Scientist: The target is a GIY-YIG nuclease family protein from Cytophagales, possibly just one domain of it, and the binder is an antibody Fv.

The target sequence is MPCRVGITTDPAKRKSYWESQVIGLKNWKILASYNAKSKALEHEKRYAERYGCKLSLGGVDGKGSWSVYRFEYLRTKPEKKPKS

The starting design is VH: QVQLTESGPGLVAPSQSLSITCTVSGFSLSSYHVHWVRQPPGKGLEWLVVIRYNGSEYYNSALKSRLSISKDNSKSQVFLKMNSLQTDDTAMYYCARDDFSFYWGQGTTLTVSS VL: DIELTQSPATLSVTPGDSVSLSCRASQSILKFLHWYQQKSHESPRLLIKYASILESGIPSRFSGSGSGTDFTLSINSVETEDFGMYFCQQLFSNTTTFGGGTKLEIK

Structure prediction before any mutation:
């Protein structure tokens, strides 16, 4: 079952986003939190490499501490292109 | 329910080889890493080896020449082999599932004695 | 190799006391530090993952803190069932290491 790992300053909002983007989302977890974005990115990278999860691309996060999250899913929904 | 069960010979003579099996349930070996760790009586934990979800192997460098690990994903089994056993290899041997923290089996005792 | 140094080696307390156990890493390991409890003749039991996340089913009197090189396991109001060995573990590198342990014993 594929998995994703990502970082966010708003886990509840980010979970709702992924619930709208994938089918069969399960096992959502917060792995750790950091004050520095660079440390959260390093954790995300190490987790992705170790467990073969996809990195989360895109998105703009707010202020506060950086949470590292992961989840599993069956498949992604068709991608909506950003308007530009 | 996650379970790991170690099985091995119990008693082995010096210079012989150890073969231990970790049988797992409640998760897939294609999705998680499995480690072997030993603990000599009254002593601390010594990490031995990992086989990762994708088959990659990393060894304790001090023991690498005597160790090998393999798995059979379809049988849910992980295999540890250790050669040239000596009395100081007497320990409890554990396997553990890894998702950045360990979920441990109950362990199996190996005694190396003439 | 990443060394983990646990202190003190032994901690003698009376039930009801609050205690702190230390684990120091030889280099930064971010929050890739886990704490285990091991009672006599049992396998280790996960208490805290990623330095501070309490494992499901572990009493709330246990807590963890730290990031980088210095980590603490705290037990608020020790109970008789808490006596035993405590180990820290890093999973930062491709290999893992354990601390030498702290024995929590009744005074």
């Amino acid at each position: 079952m594929p998995c994703r790992v990502g970082i966010t300053t708003d886990p509840a909002k980010r979970k709702s986003y992924w619930e709208s983007q994938v089918i069969g989302l399960k096992n959502w977890k917060i792995l750790a939190s950091y004050n520095a974005k660079s440390k959260a990115l390093e954790h995300e990278k190490r987790y992705a490499e170790r467990y073969g999860c996809k990195l989360s691309l895109g998105g703009v996060d707010g202020k506060g501490s950086w949470s590292v999250y992961r989840f599993e899913y069956l498949r992604t929904k068709p991608e909506k292109k950003p308007k530009s | 329910q996650v379970q790991l069960t170690e099985s091995g010979p119990g008693l082995v003579a010096p210079s012989q080889s150890l073969s231990i099996t970790c049988t797992v349930s409640g998760f897939s070996l294609s999705s998680y890493h499995v480690h072997w760790v030993r603990q000599p009586p009254g002593k601390g934990l010594e990490w031995l080896v990992v086989i990762r979800y994708n088959g990659s192997e990393y060894y304790n460098s001090a023991l690498k020449s005597r160790l090998s690990i393999s798995k059979d994903n379809s049988k849910s089994q992980v295999f540890l082999k250790m050669n040239s056993l000596q009395t100081d290899d007497t320990a409890m041997y554990y396997c553990a599932r890894d998702d950045f923290s360990f979920y441990w089996g109950q362990g199996t005792t190996l005694t190396v004695s003439s | 190799d990443i060394e983990l140094t646990q202190s003190p080696a032994t901690l003698s307390v009376t039930p009801g006391d609050s205690v702190s156990l230390s684990c120091r890493a030889s280099q930064s390991i971010l929050k890739f530090l886990h704490w285990y409890q091991q009672k006599s003749h049992e396998s280790p039991r996960l208490l805290i993952k990623y330095a501070s996340i309490l494992e499901s089913g572990i009493p709330s009197r246990f807590s963890g803190s730290g990031s980088g090189t210095d980590f603490t396991l705290s037990i608020n109001s020790v109970e008789t069932e808490d006596f035993g060995m405590y180990f820290c573990q890093q999973l930062f590198s491709n290999t893992t290491t354990f601390g030498g342990g702290t024995k929590l014993e009744i005074k």

Where is the site?

Colleague: It spans a target strand from Lys29 to Tyr34 and a helix from Lys39 to Tyr51. Antibody residues carry H: or L: for the heavy or light chain, numbered sequentially along each, and target residues have no prefix. All structures and binding changes here are computed, with nothing measured in a lab.

Scientist: Would I regret ordering H:tyrosine 53 to phenylalanine with H:aspartate 98 to glutamate?

Colleague: No, predicted binding improves. In CDR-H2, H:Tyr53 only grazes the helix end, whereas H:Phe53 rests against Tyr51. In CDR-H3, H:Glu98 keeps the hydrogen bond to Tyr51, packs against it and adds a salt bridge to Arg50, plausibly through its longer reach. The edits share the credit, and this mutant becomes the parent, the design that further edits build on.

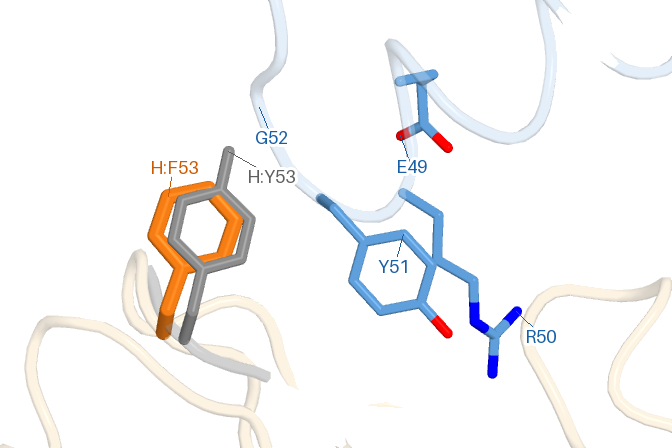
H:tyrosine 53 to phenylalanine near Arg50 and Tyr51, with the old side chain gray, the new one orange and target residues blue. Throughout, dashed lines are the polar contacts of just the one model drawn; the text goes by what most predictions agree on, which may be fewer bonds.

Scientist: Would you expect H:phenylalanine 100 to leucine with L:lysine 31 to glutamate to loosen the hold?

Colleague: Yes, the modelled hold loosens. H:Leu100 still touches Tyr47 and Tyr51, trading Arg70 for Lys29. In CDR-L1, L:Glu31 still packs on Tyr34 but loses the lysine's contact with Ala32 and its hydrogen bonds to Ser33 and Tyr34. That may be the cost, though neither edit is isolated. The parent stays.

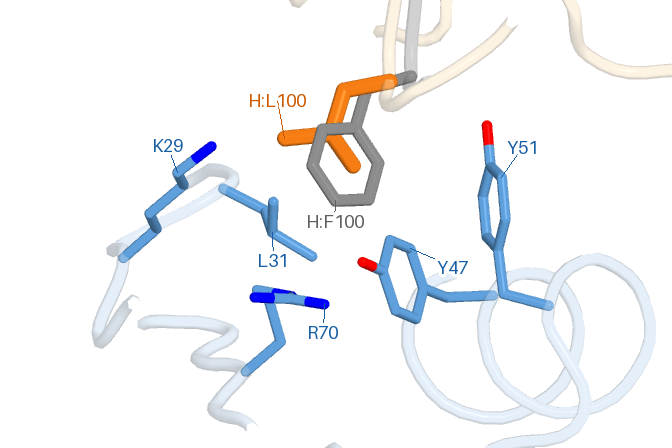
H:phenylalanine 100 to leucine beside Lys29, Tyr47, Tyr51 and Arg70.

Scientist: Does L:leucine 91 to isoleucine improve or worsen binding?

Colleague: Neither; it looks neutral in the prediction and isn't kept. This CDR-L3 position stops packing on Arg50 but keeps its backbone hydrogen bond there, which may be the more useful contact.

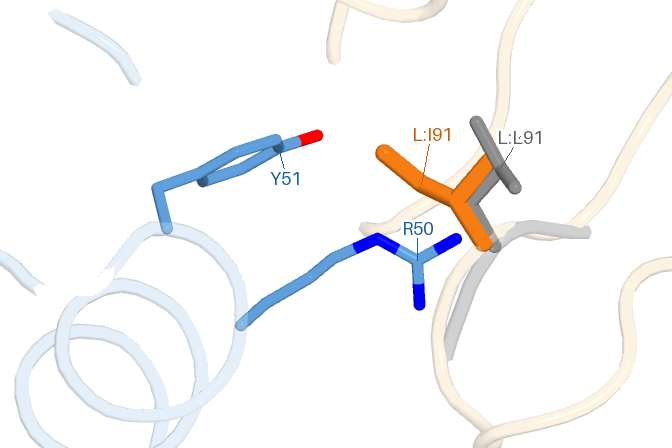
L:leucine 91 to isoleucine beside Arg50 and Tyr51.

Scientist: Does binding rise after L:phenylalanine 32 to tryptophan?

Colleague: Yes, predicted binding rises. L:Phe32 lies against His43 and Arg46, and tryptophan extends that to Tyr47, Arg50 and Tyr51. Its broad ring probably suits a helix face of aromatics and arginines, whose flat groups stack well. This is the new parent.

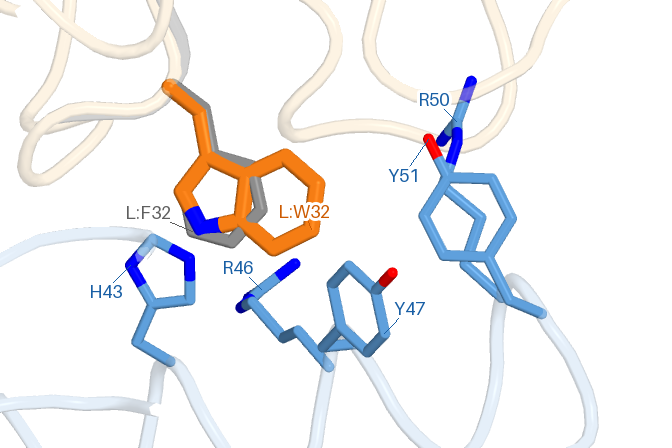
L:phenylalanine 32 to tryptophan against His43, Arg46, Tyr47, Arg50 and Tyr51.

Scientist: Is H:glutamate 98 to glutamine an order I'd regret?

Colleague: Probably; predicted binding gets far worse, with no reliable pose, so it is dropped. H:Glu98 engages both Arg50 and Tyr51. Glutamine has nearly the same shape but cannot form the salt bridge, which suggests the charge matters.

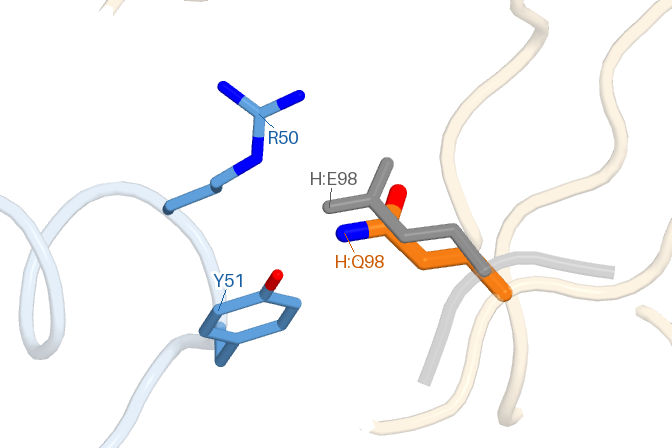
H:glutamate 98 to glutamine near Arg50 and Tyr51, laid onto the parent's pose.

Scientist: Would L:leucine 30 to phenylalanine with L:tyrosine 50 to tryptophan loosen the hold?

Colleague: Yes, greatly, in the model, so the parent stays. L:Phe30 keeps Tyr34, Lys39 and Glu42 but loses His43. In CDR-L2, L:Trp50 adds Tyr47 to the tyrosine's contacts with Leu31 and His43, while H:Phe100 loses Lys29 and Leu31. The larger rings may crowd the interface, but I can't separate their effects.

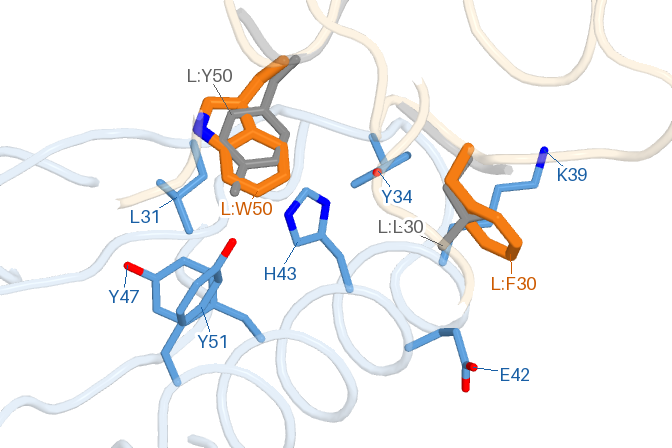
L:leucine 30 to phenylalanine and L:tyrosine 50 to tryptophan near Leu31, Tyr34, His43 and Tyr47.

Scientist: Is binding better or worse with H:phenylalanine 100 to aspartate and L:tyrosine 50 to tryptophan?

Colleague: Better, by prediction, and both edits join the parent. H:Asp100 gives up packing on Lys29, Leu31 and Arg70, but stays against Tyr47 and hydrogen-bonds to it. L:Trp50 again reaches Tyr47. A small polar residue may leave room for the tryptophan, though only the pair can be credited.

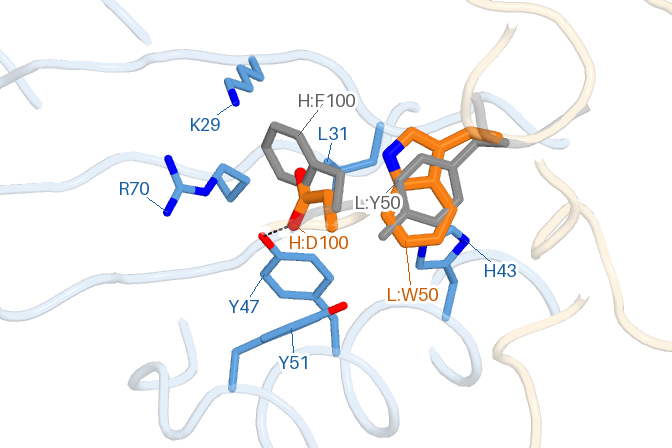
H:phenylalanine 100 to aspartate and L:tyrosine 50 to tryptophan near Lys29, Leu31, His43 and Tyr47.

Scientist: Does binding rise after H:phenylalanine 53 to serine with H:glutamate 98 to valine?

Colleague: No, predicted binding falls steeply and no convincing complex emerges, so both are discarded. Serine lacks the ring that touches Tyr51, and valine can make neither the glutamate's salt bridge nor its hydrogen bond. Given the glutamine mutant, I suspect H:Val98.

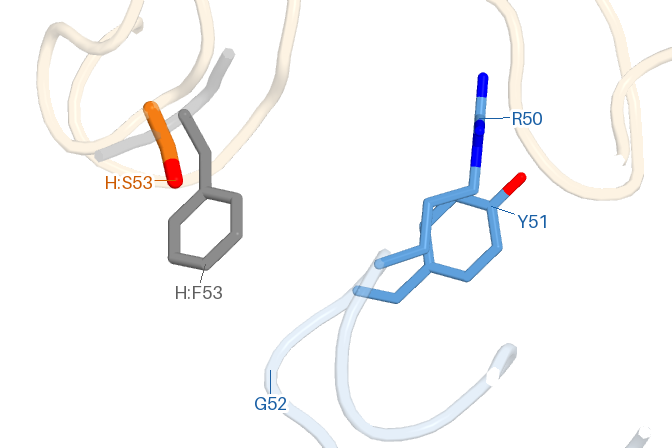
H:phenylalanine 53 to serine near Arg50, Tyr51 and Gly52, laid onto the parent's pose.

Scientist: Would I regret ordering H:phenylalanine 53 to threonine with L:phenylalanine 92 to glutamine?

Colleague: Probably; computed binding gets worse, and the parent stays. H:Thr53 loses Tyr51 and finds no steady partner. L:Gln92 still packs on Arg46, but its backbone no longer hydrogen-bonds there. This mutant alone can't say which loss matters.

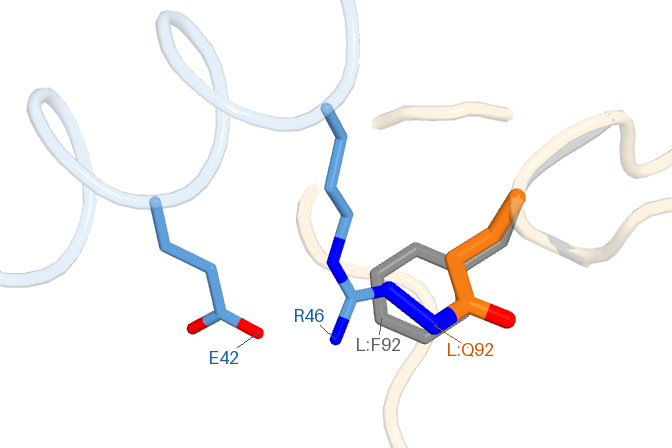
L:phenylalanine 92 to glutamine beside Glu42 and Arg46.

Scientist: Do you expect L:lysine 31 to isoleucine to loosen the hold?

Colleague: Yes, I expect it to loosen sharply, so lysine stays. Isoleucine packs on Ala32, Tyr34 and now His43, but the hydrogen bonds to Tyr34 and the Ser33 backbone vanish, as with glutamate. Elsewhere, L:Trp32 loses Arg50 and H:Asp100 stops packing on Tyr47. Those strand bonds seem to help seat the whole binder.

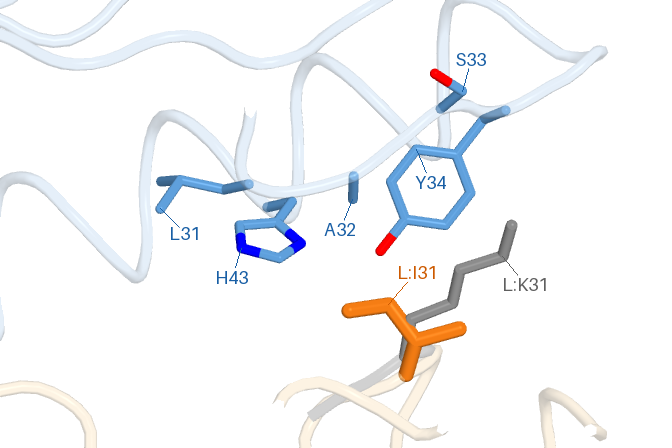
L:lysine 31 to isoleucine beside Ala32, Ser33, Tyr34 and His43.

Scientist: Can you tell me whether H:phenylalanine 53 to aspartate improves or worsens binding?

Colleague: Neither; the prediction is about level, and the parent stands. Aspartate loses Tyr51 and makes no lasting contact, so that packing appears dispensable. This points toward L:Gln92 as the trouble in the threonine mutant, without proving it.

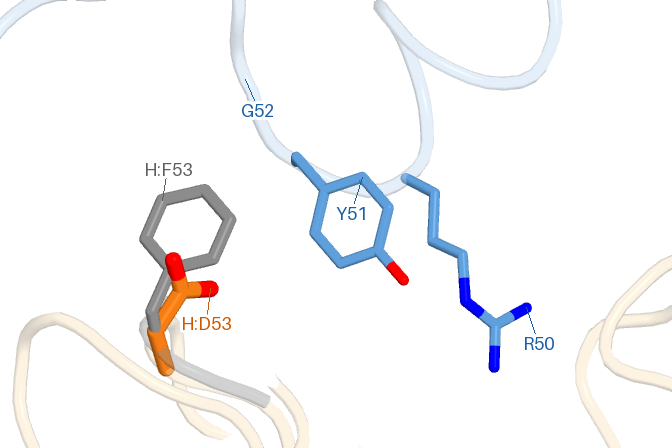
H:phenylalanine 53 to aspartate near Arg50, Tyr51 and Gly52.

Scientist: Does binding rise after L:phenylalanine 92 to tyrosine with L:serine 93 to isoleucine?

Colleague: No, predicted binding stays flat, and neither is kept. L:Tyr92 retains the contacts with Arg46 and adds hydrogen bonds to Glu42 and Arg46, while L:Ile93 keeps the backbone bond to Arg50. The new bonds may merely replace bonds to water.

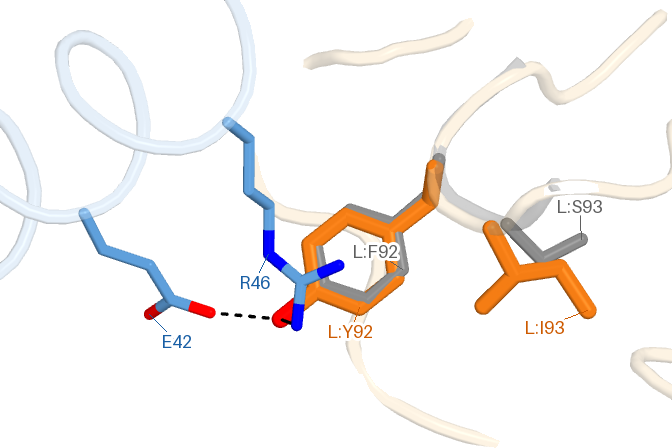
L:phenylalanine 92 to tyrosine and L:serine 93 to isoleucine, with Glu42 and Arg46.

Scientist: Is L:serine 93 to arginine something I'd regret ordering?

Colleague: Not really; modelled binding is about unchanged, so serine stays. Serine, isoleucine and arginine all bond to Arg50 through the backbone, so the side chain probably matters little.

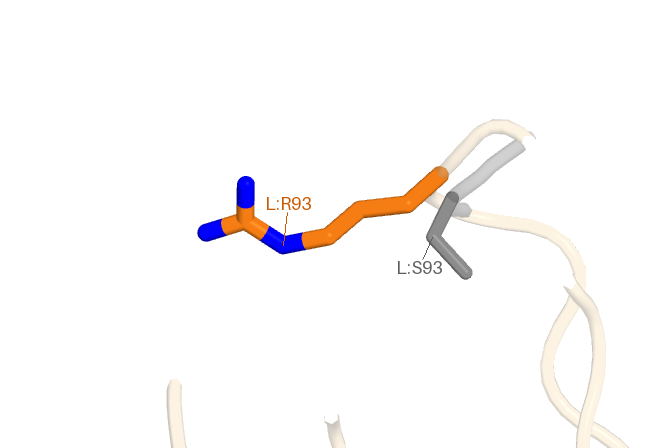
L:serine 93 to arginine, with no target residue close enough to be drawn.

Scientist: Would L:tryptophan 50 to methionine loosen the hold?

Colleague: Yes, it is predicted to loosen, and it is dropped. Methionine keeps Leu31 and His43 but loses Tyr47. H:Asp100 also stops packing on Tyr47, gaining a salt bridge to Lys29. A flexible chain may fill this space less well than a flat ring.

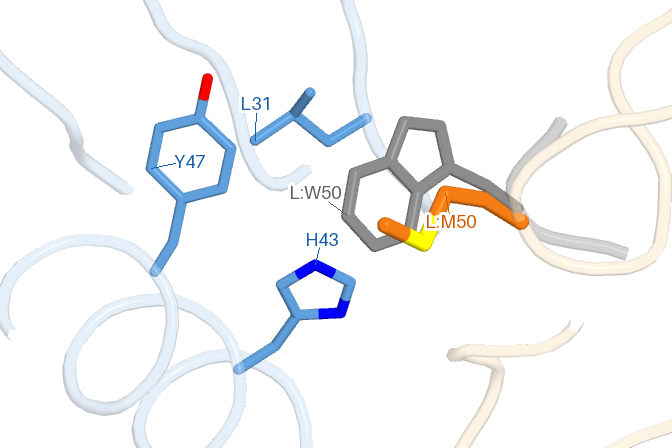
L:tryptophan 50 to methionine beside Leu31, His43 and Tyr47.

Scientist: Does L:tryptophan 32 to arginine improve or worsen binding?

Colleague: It worsens predicted binding drastically, leaving no trustworthy pose, so tryptophan stays. The ring covers His43, Arg46, Tyr47 and Arg50. Arginine would remove that surface and put a positive charge beside the target's arginines, which likely repel it.

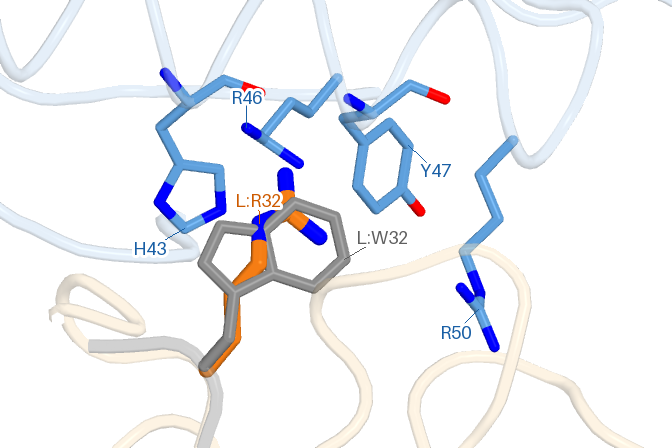
L:tryptophan 32 to arginine near His43, Arg46, Tyr47 and Arg50, laid onto the parent's pose.

Scientist: Does binding rise after L:tryptophan 50 to phenylalanine?

Colleague: No, it stays about flat in the model, and the parent stands. Like methionine, phenylalanine keeps Leu31 and His43, loses Tyr47 and lets H:Asp100 pair with Lys29; L:Trp32 also regains Tyr51. So an aromatic ring here seems to count for more than reaching Tyr47.

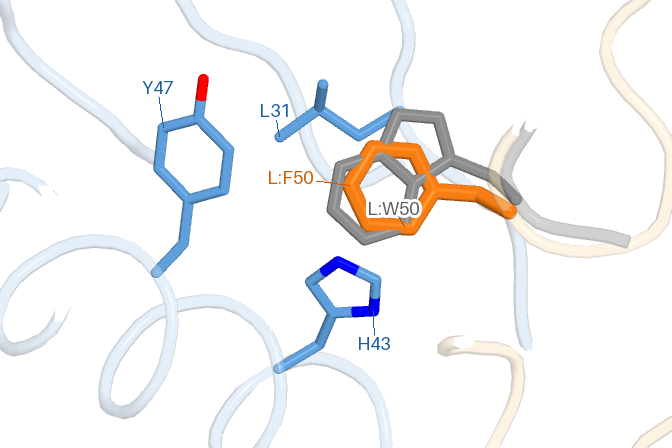
L:tryptophan 50 to phenylalanine beside Leu31, His43 and Tyr47.

Scientist: Would I regret ordering L:leucine 91 to lysine with L:phenylalanine 92 to isoleucine?

Colleague: Probably; predicted binding is far worse, with no dependable pose, and both are dropped. In the parent, L:Leu91 and L:Phe92 pack on and bond to Arg50 and Arg46, respectively. Lysine could repel those arginines and isoleucine removes a ring, so either might be responsible.

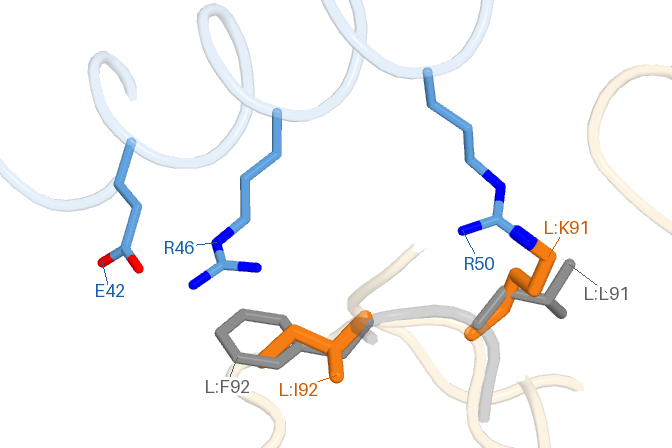
L:leucine 91 to lysine and L:phenylalanine 92 to isoleucine near Arg46 and Arg50, laid onto the parent's pose.

Scientist: Would you expect L:tryptophan 32 to serine with L:phenylalanine 92 to glycine to loosen the hold?

Colleague: Yes, the computed hold loosens greatly, so the parent stays. L:Ser32 only brushes His43, and L:Gly92 keeps its backbone bond to Arg46 without the packing. L:Leu91 also loses its bond to Arg50. Removing both rings probably leaves too little against the helix.

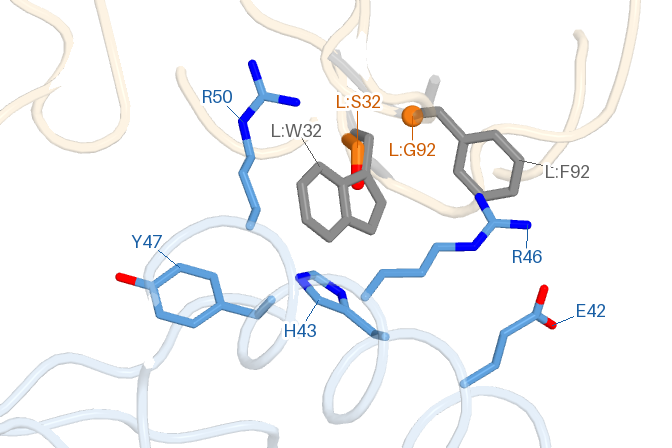
L:tryptophan 32 to serine and L:phenylalanine 92 to glycine near His43, Arg46, Tyr47 and Arg50.

Scientist: Which design is best overall?

Colleague: The standing parent, carrying H:Phe53, H:Glu98, H:Asp100, L:Trp32 and L:Trp50. It is predicted to bind far better than the start, with a confidently modelled interface.

Its sequence is VH: QVQLTESGPGLVAPSQSLSITCTVSGFSLSSYHVHWVRQPPGKGLEWLVVIRFNGSEYYNSALKSRLSISKDNSKSQVFLKMNSLQTDDTAMYYCAREDDSFYWGQGTTLTVSS VL: DIELTQSPATLSVTPGDSVSLSCRASQSILKWLHWYQQKSHESPRLLIKWASILESGIPSRFSGSGSGTDFTLSINSVETEDFGMYFCQQLFSNTTTFGGGTKLEIK

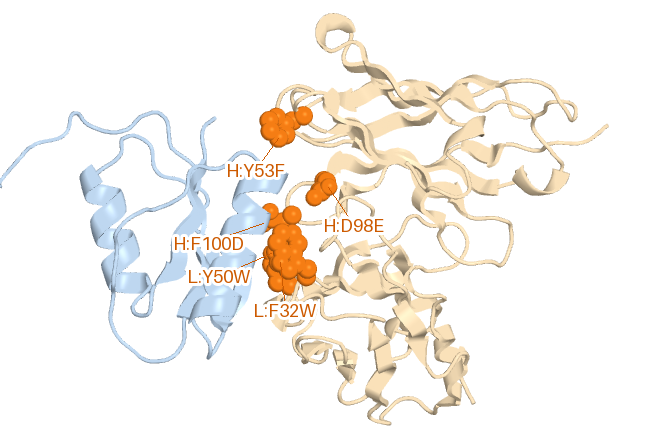
The final complex, with the target pale blue, the binder pale orange and side chains that differ from the start as orange spheres.

Scientist: So what does this target want from a binder?

Colleague: The predictions favor glutamate at H:98 to engage Arg50 and Tyr51, tryptophan at L:32 across the helix, and lysine at L:31 to hydrogen-bond to the strand. They also favor an aromatic ring at L:50, with aspartate at H:100 supported only as part of a pair. CDR-L3 does well with a hydrophobic residue at L:91, a ring at L:92 and its backbone bonds to Arg46 and Arg50 intact, while H:53 and L:93 look tolerant.

They argue against neutralizing H:98, replacing L:Lys31, stripping rings from the helix face, or putting positive charge at L:32. With less certainty, they also disfavor lysine at L:91 and extra bulk at L:30.